# Designing a helical minibinder against a Lachnospiraceae excisionase family protein

The target is an excisionase family DNA binding protein from Lachnospiraceae, and the sequence used here may be just one domain of it.

Target sequence: MKTVVNETIKKEVSNSALTMTMDDFIGYIGAGKHTANKIVEQAKAKIYIGRRVLINMEKVKDYLNDISE

Starting binder, 92 residues: MSKKQKKEIKKLLKEVKKLRKKFRKQLKKAAKKGGKAKKAIKKLKKLIILTEILIDILKDWLKNGKYDEDFWAFIIRIIKKLIKKIEKAEKQ

Backbone model:
Amino acid sequence: MKTVVNETIKKEVSNSALTMTMDDFIGYIGAGKHTANKIVEQAKAKIYIGRRVLINMEKVKDYLNDISE
Amino acid sequence: MSKKQKKEIKKLLKEVKKLRKKFRKQLKKAAKKGGKAKKAIKKLKKLIILTEILIDILKDWLKNGKYDEDFWAFIIRIIKKLIKKIEKAEKQ
């Protein structure tokens, strides 16, 4: 199965393009941690690198757009 | 945050709360229809969750007053789309 290798390569590319830490995400959206966590969970936007979590901003925006259509 | 932006956020908050109430009513009606309304039920549940998230964002903005301008504009656009959709649906 090639899924693990593909996930590793995908994570490295995403870090250079459209990701941010949870703290940066909270500042970006201007909301509290509880609100930020709700969005990230609904959008399934978490990227896990060991214990570190990064937020895929493309997934966040896709989630919000897809529902409002 | 300017006075104009704060007033607009308060107005939008009232409108999104109205949307949540309307979607909850529509969900109850769709649930009574069962399988015939299965797709509508799924969409309505997602819309209710979205309105809860939007309400939380708007409340936090009123409290904190800090946000990225691009994200602020994006969220406002989404809320206005939802308001227009329900208004058109009610007019038929």

The site on the target is mostly helical. It takes in Y28 and I29, a short loop from G30 to G32, a helix bearing T35, K38, I39 and Q42, and the C-terminal stretch from K61 to E69. The binder meets it with helix 2, helix 3 and the loop between them.

All structures and outcomes here are computed predictions, and none is a measurement. Each variant is built on the incumbent, meaning the best design so far, and judged against it.

## The target's G30 loop and the hydrophobic center

For the W61L variant, we expect binding to be far weaker than the incumbent's. In the starting design, W61 on binder helix 2 lies against target G30 and hydrogen bonds to the backbone of target I29. Leucine has neither a flat ring to cover a glycine nor a side-chain donor, and either loss could matter. The variant yields no reliable pose, so its own contacts are unknown.

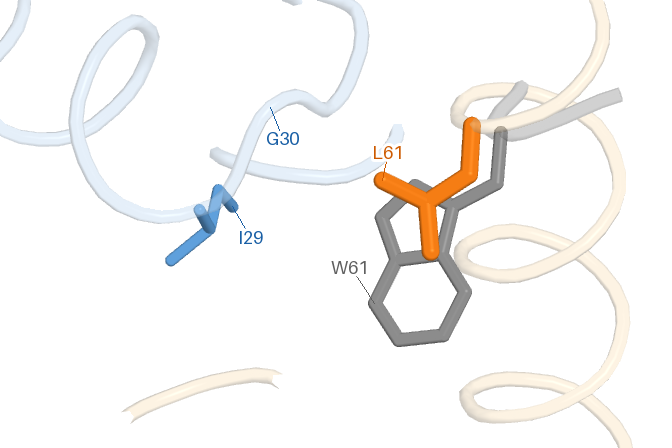
W61L beside target I29 and G30, with the old side chain in gray, the new one in orange and the target's residues in blue. Dashes in these pictures mark polar contacts in a single prediction; some don't hold up in repeat predictions, and the text doesn't count them.

When I53L+F71V is modeled, the complex is destabilized. On binder helix 2, L53 keeps the partners that I53 had: target K38, I39, Q42 and Y63. On helix 3, F71 spanned target Y28, I29 and L64, but the shorter V71 no longer reaches L64. Binder D68 also loses its backbone hydrogen bond to target Y28, while binder K81 gains a contact with target S68. The valine looks the likelier cause, though the paired substitutions cannot be separated.

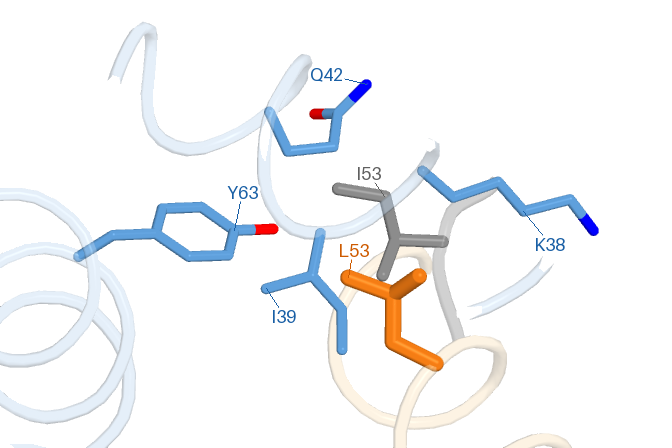
I53L with target K38, I39, Q42 and Y63.

Should W61M be adopted, the target is predicted to be held far more weakly. Methionine is longer and more flexible than leucine, yet it too gives no dependable placement. Neither residue can reproduce the indole's hydrogen bond to target I29 or its broad face over G30, which suggests that hydrophobicity alone is not enough here.

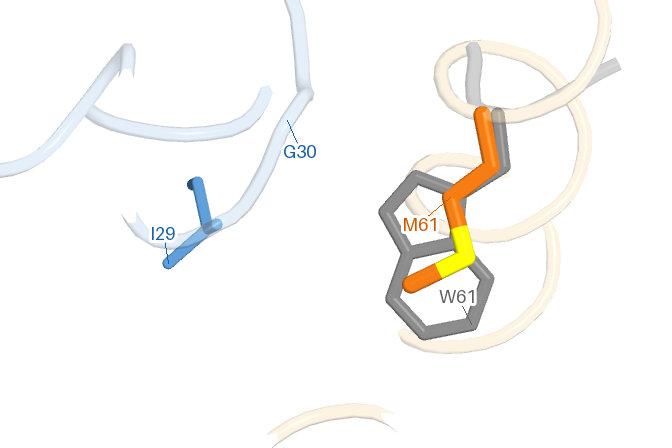
W61M, laid onto the earlier design's pose, near target I29 and G30.

With I53T, the predicted call is reduced binding. The binder's isoleucine touches target K38, I39, Q42 and Y63, whereas threonine retains only I39. Threonine keeps the branched shape but is smaller and carries a hydroxyl, so it probably underfills a spot lined by nonpolar groups and the carbon stems of polar side chains.

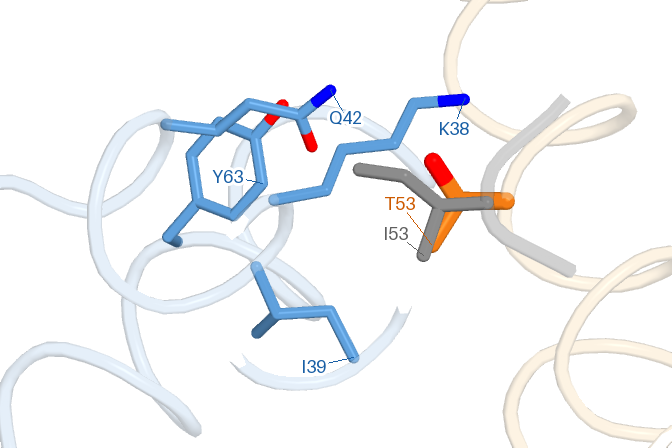
I53T with target K38, I39, Q42 and Y63.

Carrying F71Q, the binder forms a predicted interaction far weaker than the incumbent's. The phenylalanine ring nestles among target Y28, I29 and L64, and with glutamine no trustworthy complex emerges. An amide there would give up water for mostly nonpolar neighbors, a plausible reason for so large a loss.

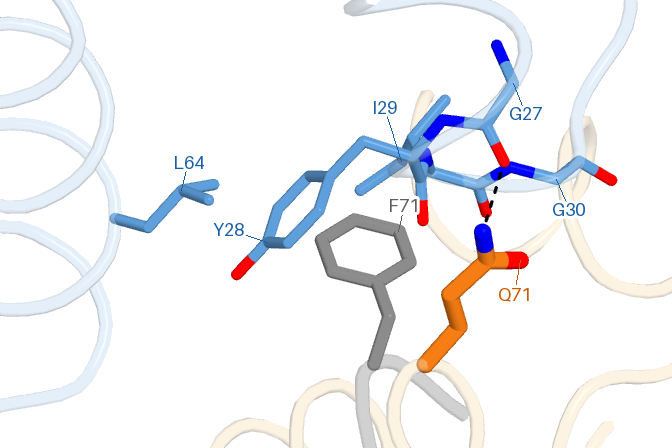
F71Q near target G27, Y28, I29, G30 and L64.

## The polar patch around target T35

The model suggests that D56N leaves affinity about where it was. D56, on binder helix 2, rests on target T35 and forms a salt bridge with target K38. Neutral asparagine keeps the T35 contact and gives up the bridge, but binder E52, a helical turn away, now pairs with K38. That handover may explain the tolerance, even as binder I53 slips off target Q42 and binder I57 off target I39. D56 stays.

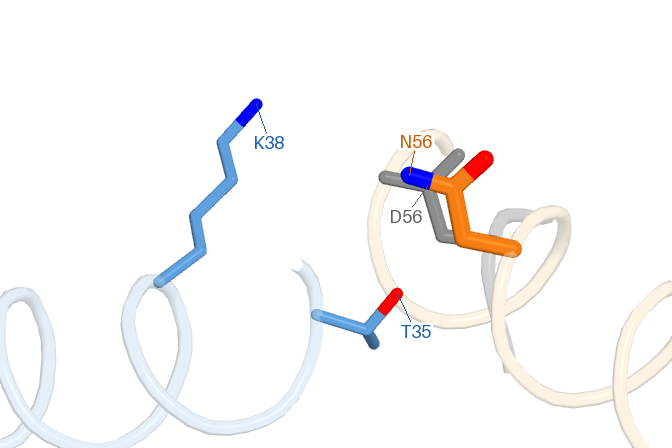
D56N with target T35 and K38.

For D60N, we expect weaker binding than the incumbent's. Binder D60 sits against target A31 and hydrogen bonds to target T35 and the backbone of G32, a natural role for a carboxylate near the start of a helix. Asparagine touches G30 and A31 but makes neither bond, so it appears to take up similar room with less return.

The change also spreads. Binder D56 trades its salt bridge with target K38 for a hydrogen bond to T35, binder I53 and I57 lose target Q42 and I39 respectively, and binder K43 bonds to the backbone of target E69. The starting design remains the incumbent.

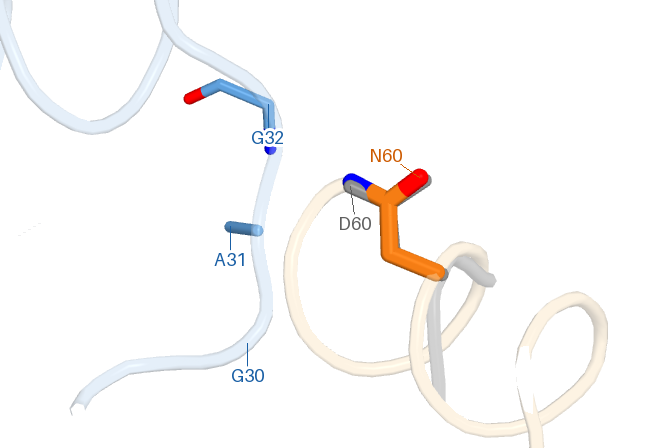
D60N near target G30, A31 and G32, with the old binder laid onto the new pose.

## The target's C-terminal helix and its surroundings

When L50Y+K81R is modeled, the complex is stabilized. On binder helix 2, L50 touched only target I67, while the larger Y50 covers Y63 as well. On helix 3, K81 merely grazed target N65, S68 and E69, while R81 forms a salt bridge with E69. Binder L54 gains a contact with target I67, and binder L82 loses its contact with S68. Wider aromatic packing and the new charge pair are both credible contributors, and neither is tested alone. This variant becomes the incumbent.

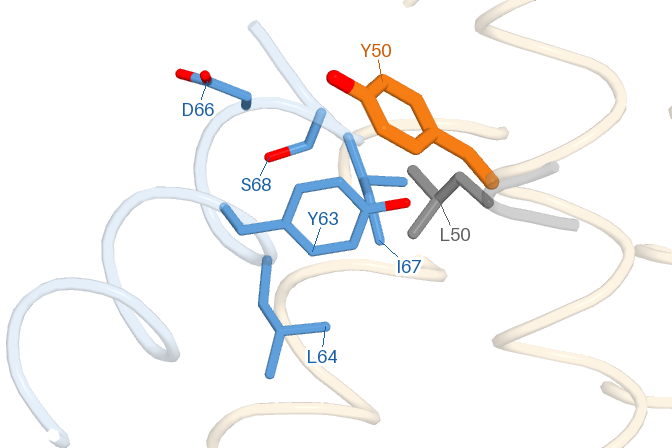
L50Y with target Y63, L64, D66, I67 and S68.

Should I49V+F71Q be adopted, the predicted hold on the target is far weaker. In the incumbent, binder I49 leans on target Q42 and binder F71 on target Y28, I29 and L64, but the variant has no convincing pose. F71Q alone caused a similarly large drop in the starting design and could account for this one, so we learn little about valine at position 49.

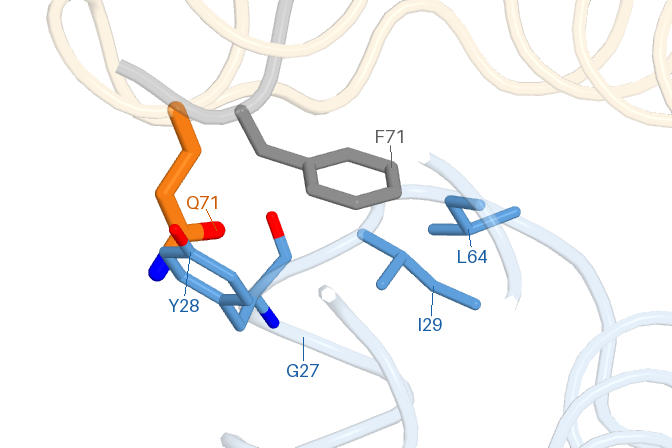
F71Q, laid onto the earlier design's pose, near target G27, Y28, I29 and L64.

For K43R, the prediction is essentially no change in binding. Binder K43, on helix 2, bonded to the backbone of target I67 in the starting design but has no consistent partner in the incumbent. Arginine reaches the backbone of target E69. A hydrogen bond at the end of a chain, probably exposed to water, may simply be worth little, and the substitution is not kept.

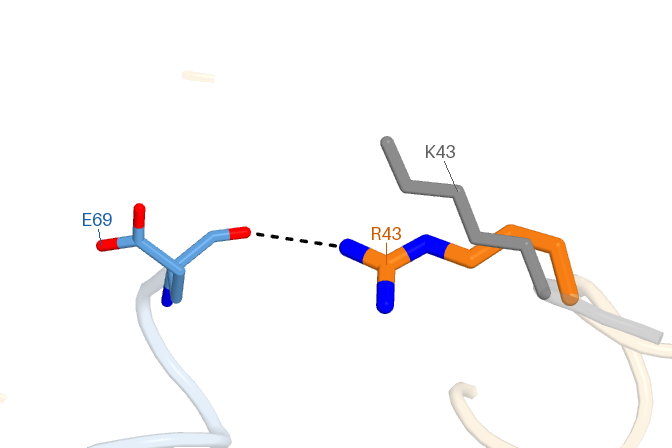
K43R with target E69.

Carrying F71T+K85Y, the binder makes a far weaker modeled interaction than the incumbent does. No reliable pose is available to show the new contacts. Binder K85, on helix 3, only brushes target S68 and E69 in the incumbent, whereas F71 is well embedded among target Y28, I29 and L64. Suspicion therefore falls on the small, polar threonine, in line with the other variants at position 71, though a cost from Y85 cannot be excluded.

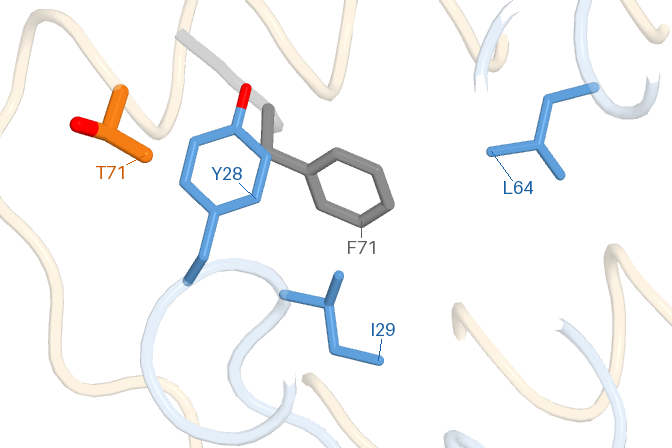
F71T, laid onto the earlier design's pose, near target Y28, I29 and L64.

The model suggests that Y50F leaves affinity roughly unchanged. The binder's phenylalanine keeps the tyrosine's contacts with target Y63 and I67 and adds L64 and S68. Meanwhile, binder L54 loses target I67, and binder I78 shifts from target L64 to S68. The ring seems to do the work at this position, with the hydroxyl dispensable in this setting. Y50 stays in the incumbent.

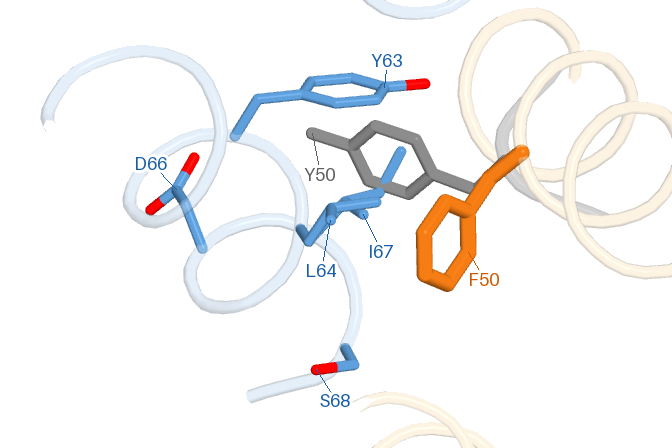
Y50F with target Y63, L64, D66, I67 and S68.

## Along the binder's second helix

For the D60G variant, we expect stronger binding than the incumbent's. Glycine surrenders the aspartate's hydrogen bonds to target G32 and T35 and only skims G30 and A31. However, binder N64 now hydrogen bonds to the backbone of target G30. Binder Y50 also gains packing and a backbone hydrogen bond with target L64, while binder L54 loses target I67.

D60N gave up the same hydrogen bonds and fared worse, albeit in the starting design. One reading fits both results: a side chain here crowds the target's loop, aspartate partly repays that cost with its bonds, asparagine does not, and glycine lets the binder settle differently. D60G is carried forward.

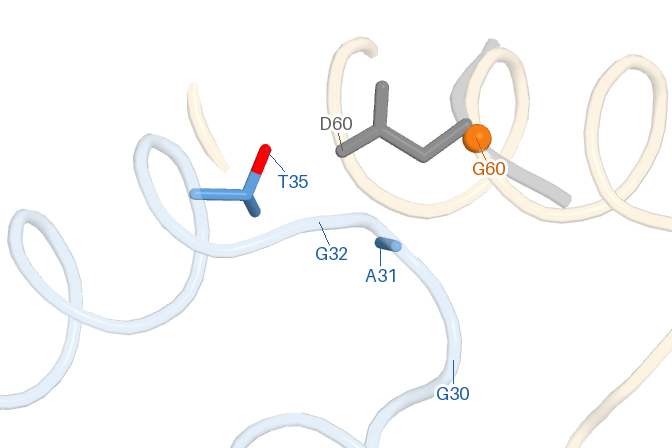
D60G near target G30, A31, G32 and T35.

When I57M is modeled, the complex becomes less stable. Binder I57 rests on target I39, and methionine keeps that contact while extending to A31. Elsewhere, binder D68 loses its backbone hydrogen bond to target Y28, and binder L82 is left without a contact to target S68. The longer side chain may nudge the binder out of position, so that a local gain costs more at a distance.

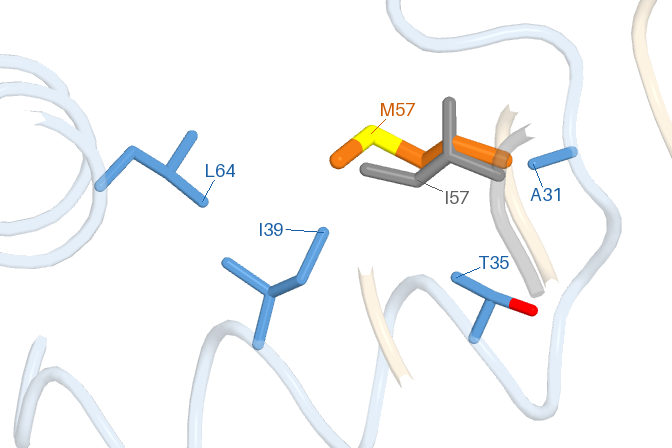
I57M with target A31, T35, I39 and L64.

Should I57Y be adopted, we predict a far looser hold on the target. Tyrosine replaces the compact isoleucine against target I39 with a bulky, rigid ring, and the binder finds no credible placement. Taken with the methionine result, this points to limited room at position 57, although there is no pose to confirm a clash.

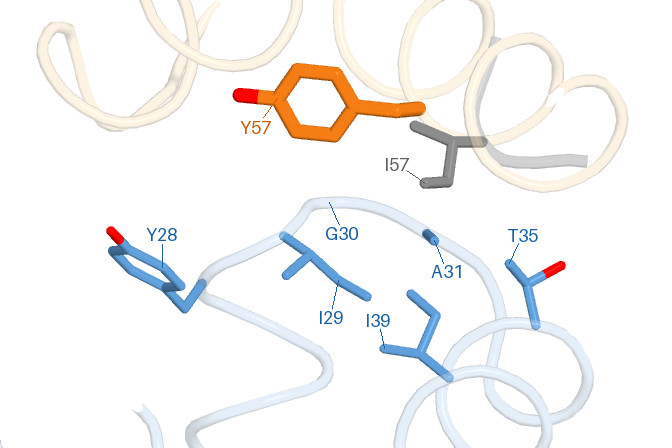
I57Y near target Y28, I29, G30, A31, T35 and I39.

With L47N, the predicted call is enhanced binding. L47, on binder helix 2, touched target I67, whereas asparagine has no lasting contact with the target. Binder L54 regains I67, binder I75 picks up target L64, and binder Y50 reaches target D66. Against that, Y50 loses its packing and hydrogen bond with L64, and binder K85 loses a hydrogen bond to the backbone of target I67. The neighbors may seat better without the leucine, but these mixed contacts do not clearly explain the gain. The variant becomes the incumbent.

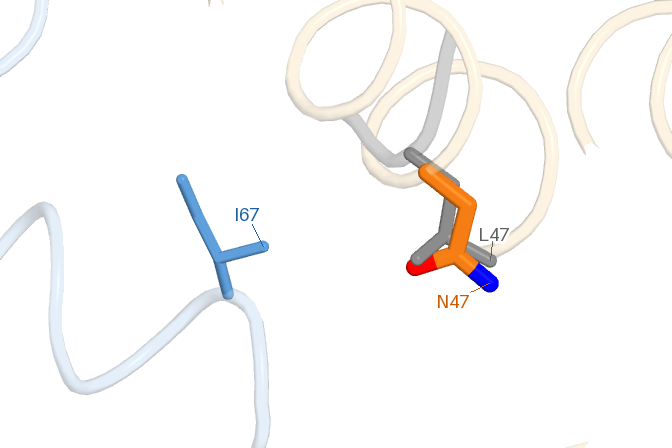
L47N near target I67.

## What this target wants from a binder

The best design overall carries L47N+L50Y+D60G+K81R. It is predicted to bind far better than the starting design, and its interface is modeled with confidence.

Final binder: MSKKQKKEIKKLLKEVKKLRKKFRKQLKKAAKKGGKAKKAIKKLKKNIIYTEILIDILKGWLKNGKYDEDFWAFIIRIIKRLIKKIEKAEKQ

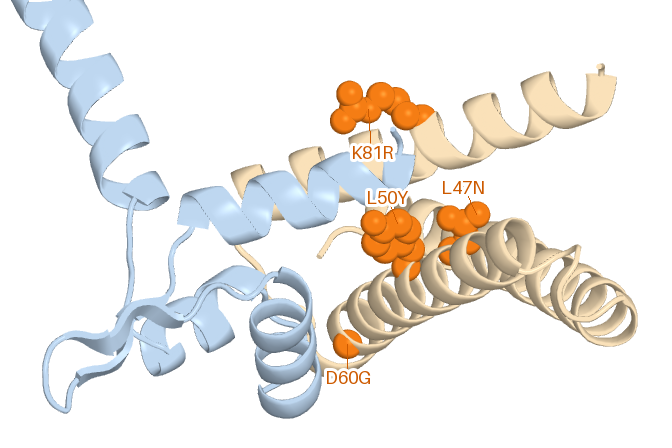
The whole final complex, with the target in pale blue, the binder in pale orange and the side chains that differ from the start as orange spheres.

Above all, the predictions favor keeping the binder's aromatic anchors. W61 covers target G30 and A31 and bonds to the I29 backbone, while F71 fills the patch formed by target Y28, I29 and L64. Aliphatic replacements at 61 fare very badly, and every variant with a smaller or polar residue at 71 loses ground.

Against target I39, the predictions favor compact hydrophobic residues, with isoleucine at binder positions 53 and 57. Avoid threonine at 53 and longer or bulkier side chains at 57. Over target Y63 and I67, tyrosine and phenylalanine serve about equally at binder position 50. Its improvement arrived together with R81, whose salt bridge is not among the final contacts. Binder F74, I75 and I78 pack around target L64 in the final model but remain untested.

Near the target's G30 loop, the predictions favor glycine at binder position 60, with binder N64 and D68 bonding to the target's backbone. At the edge by target I67, they prefer asparagine to leucine at binder position 47. Individual charged side chains seem to matter less, since neutralizing binder D56 or swapping K43 for arginine changes little in the modeled binding.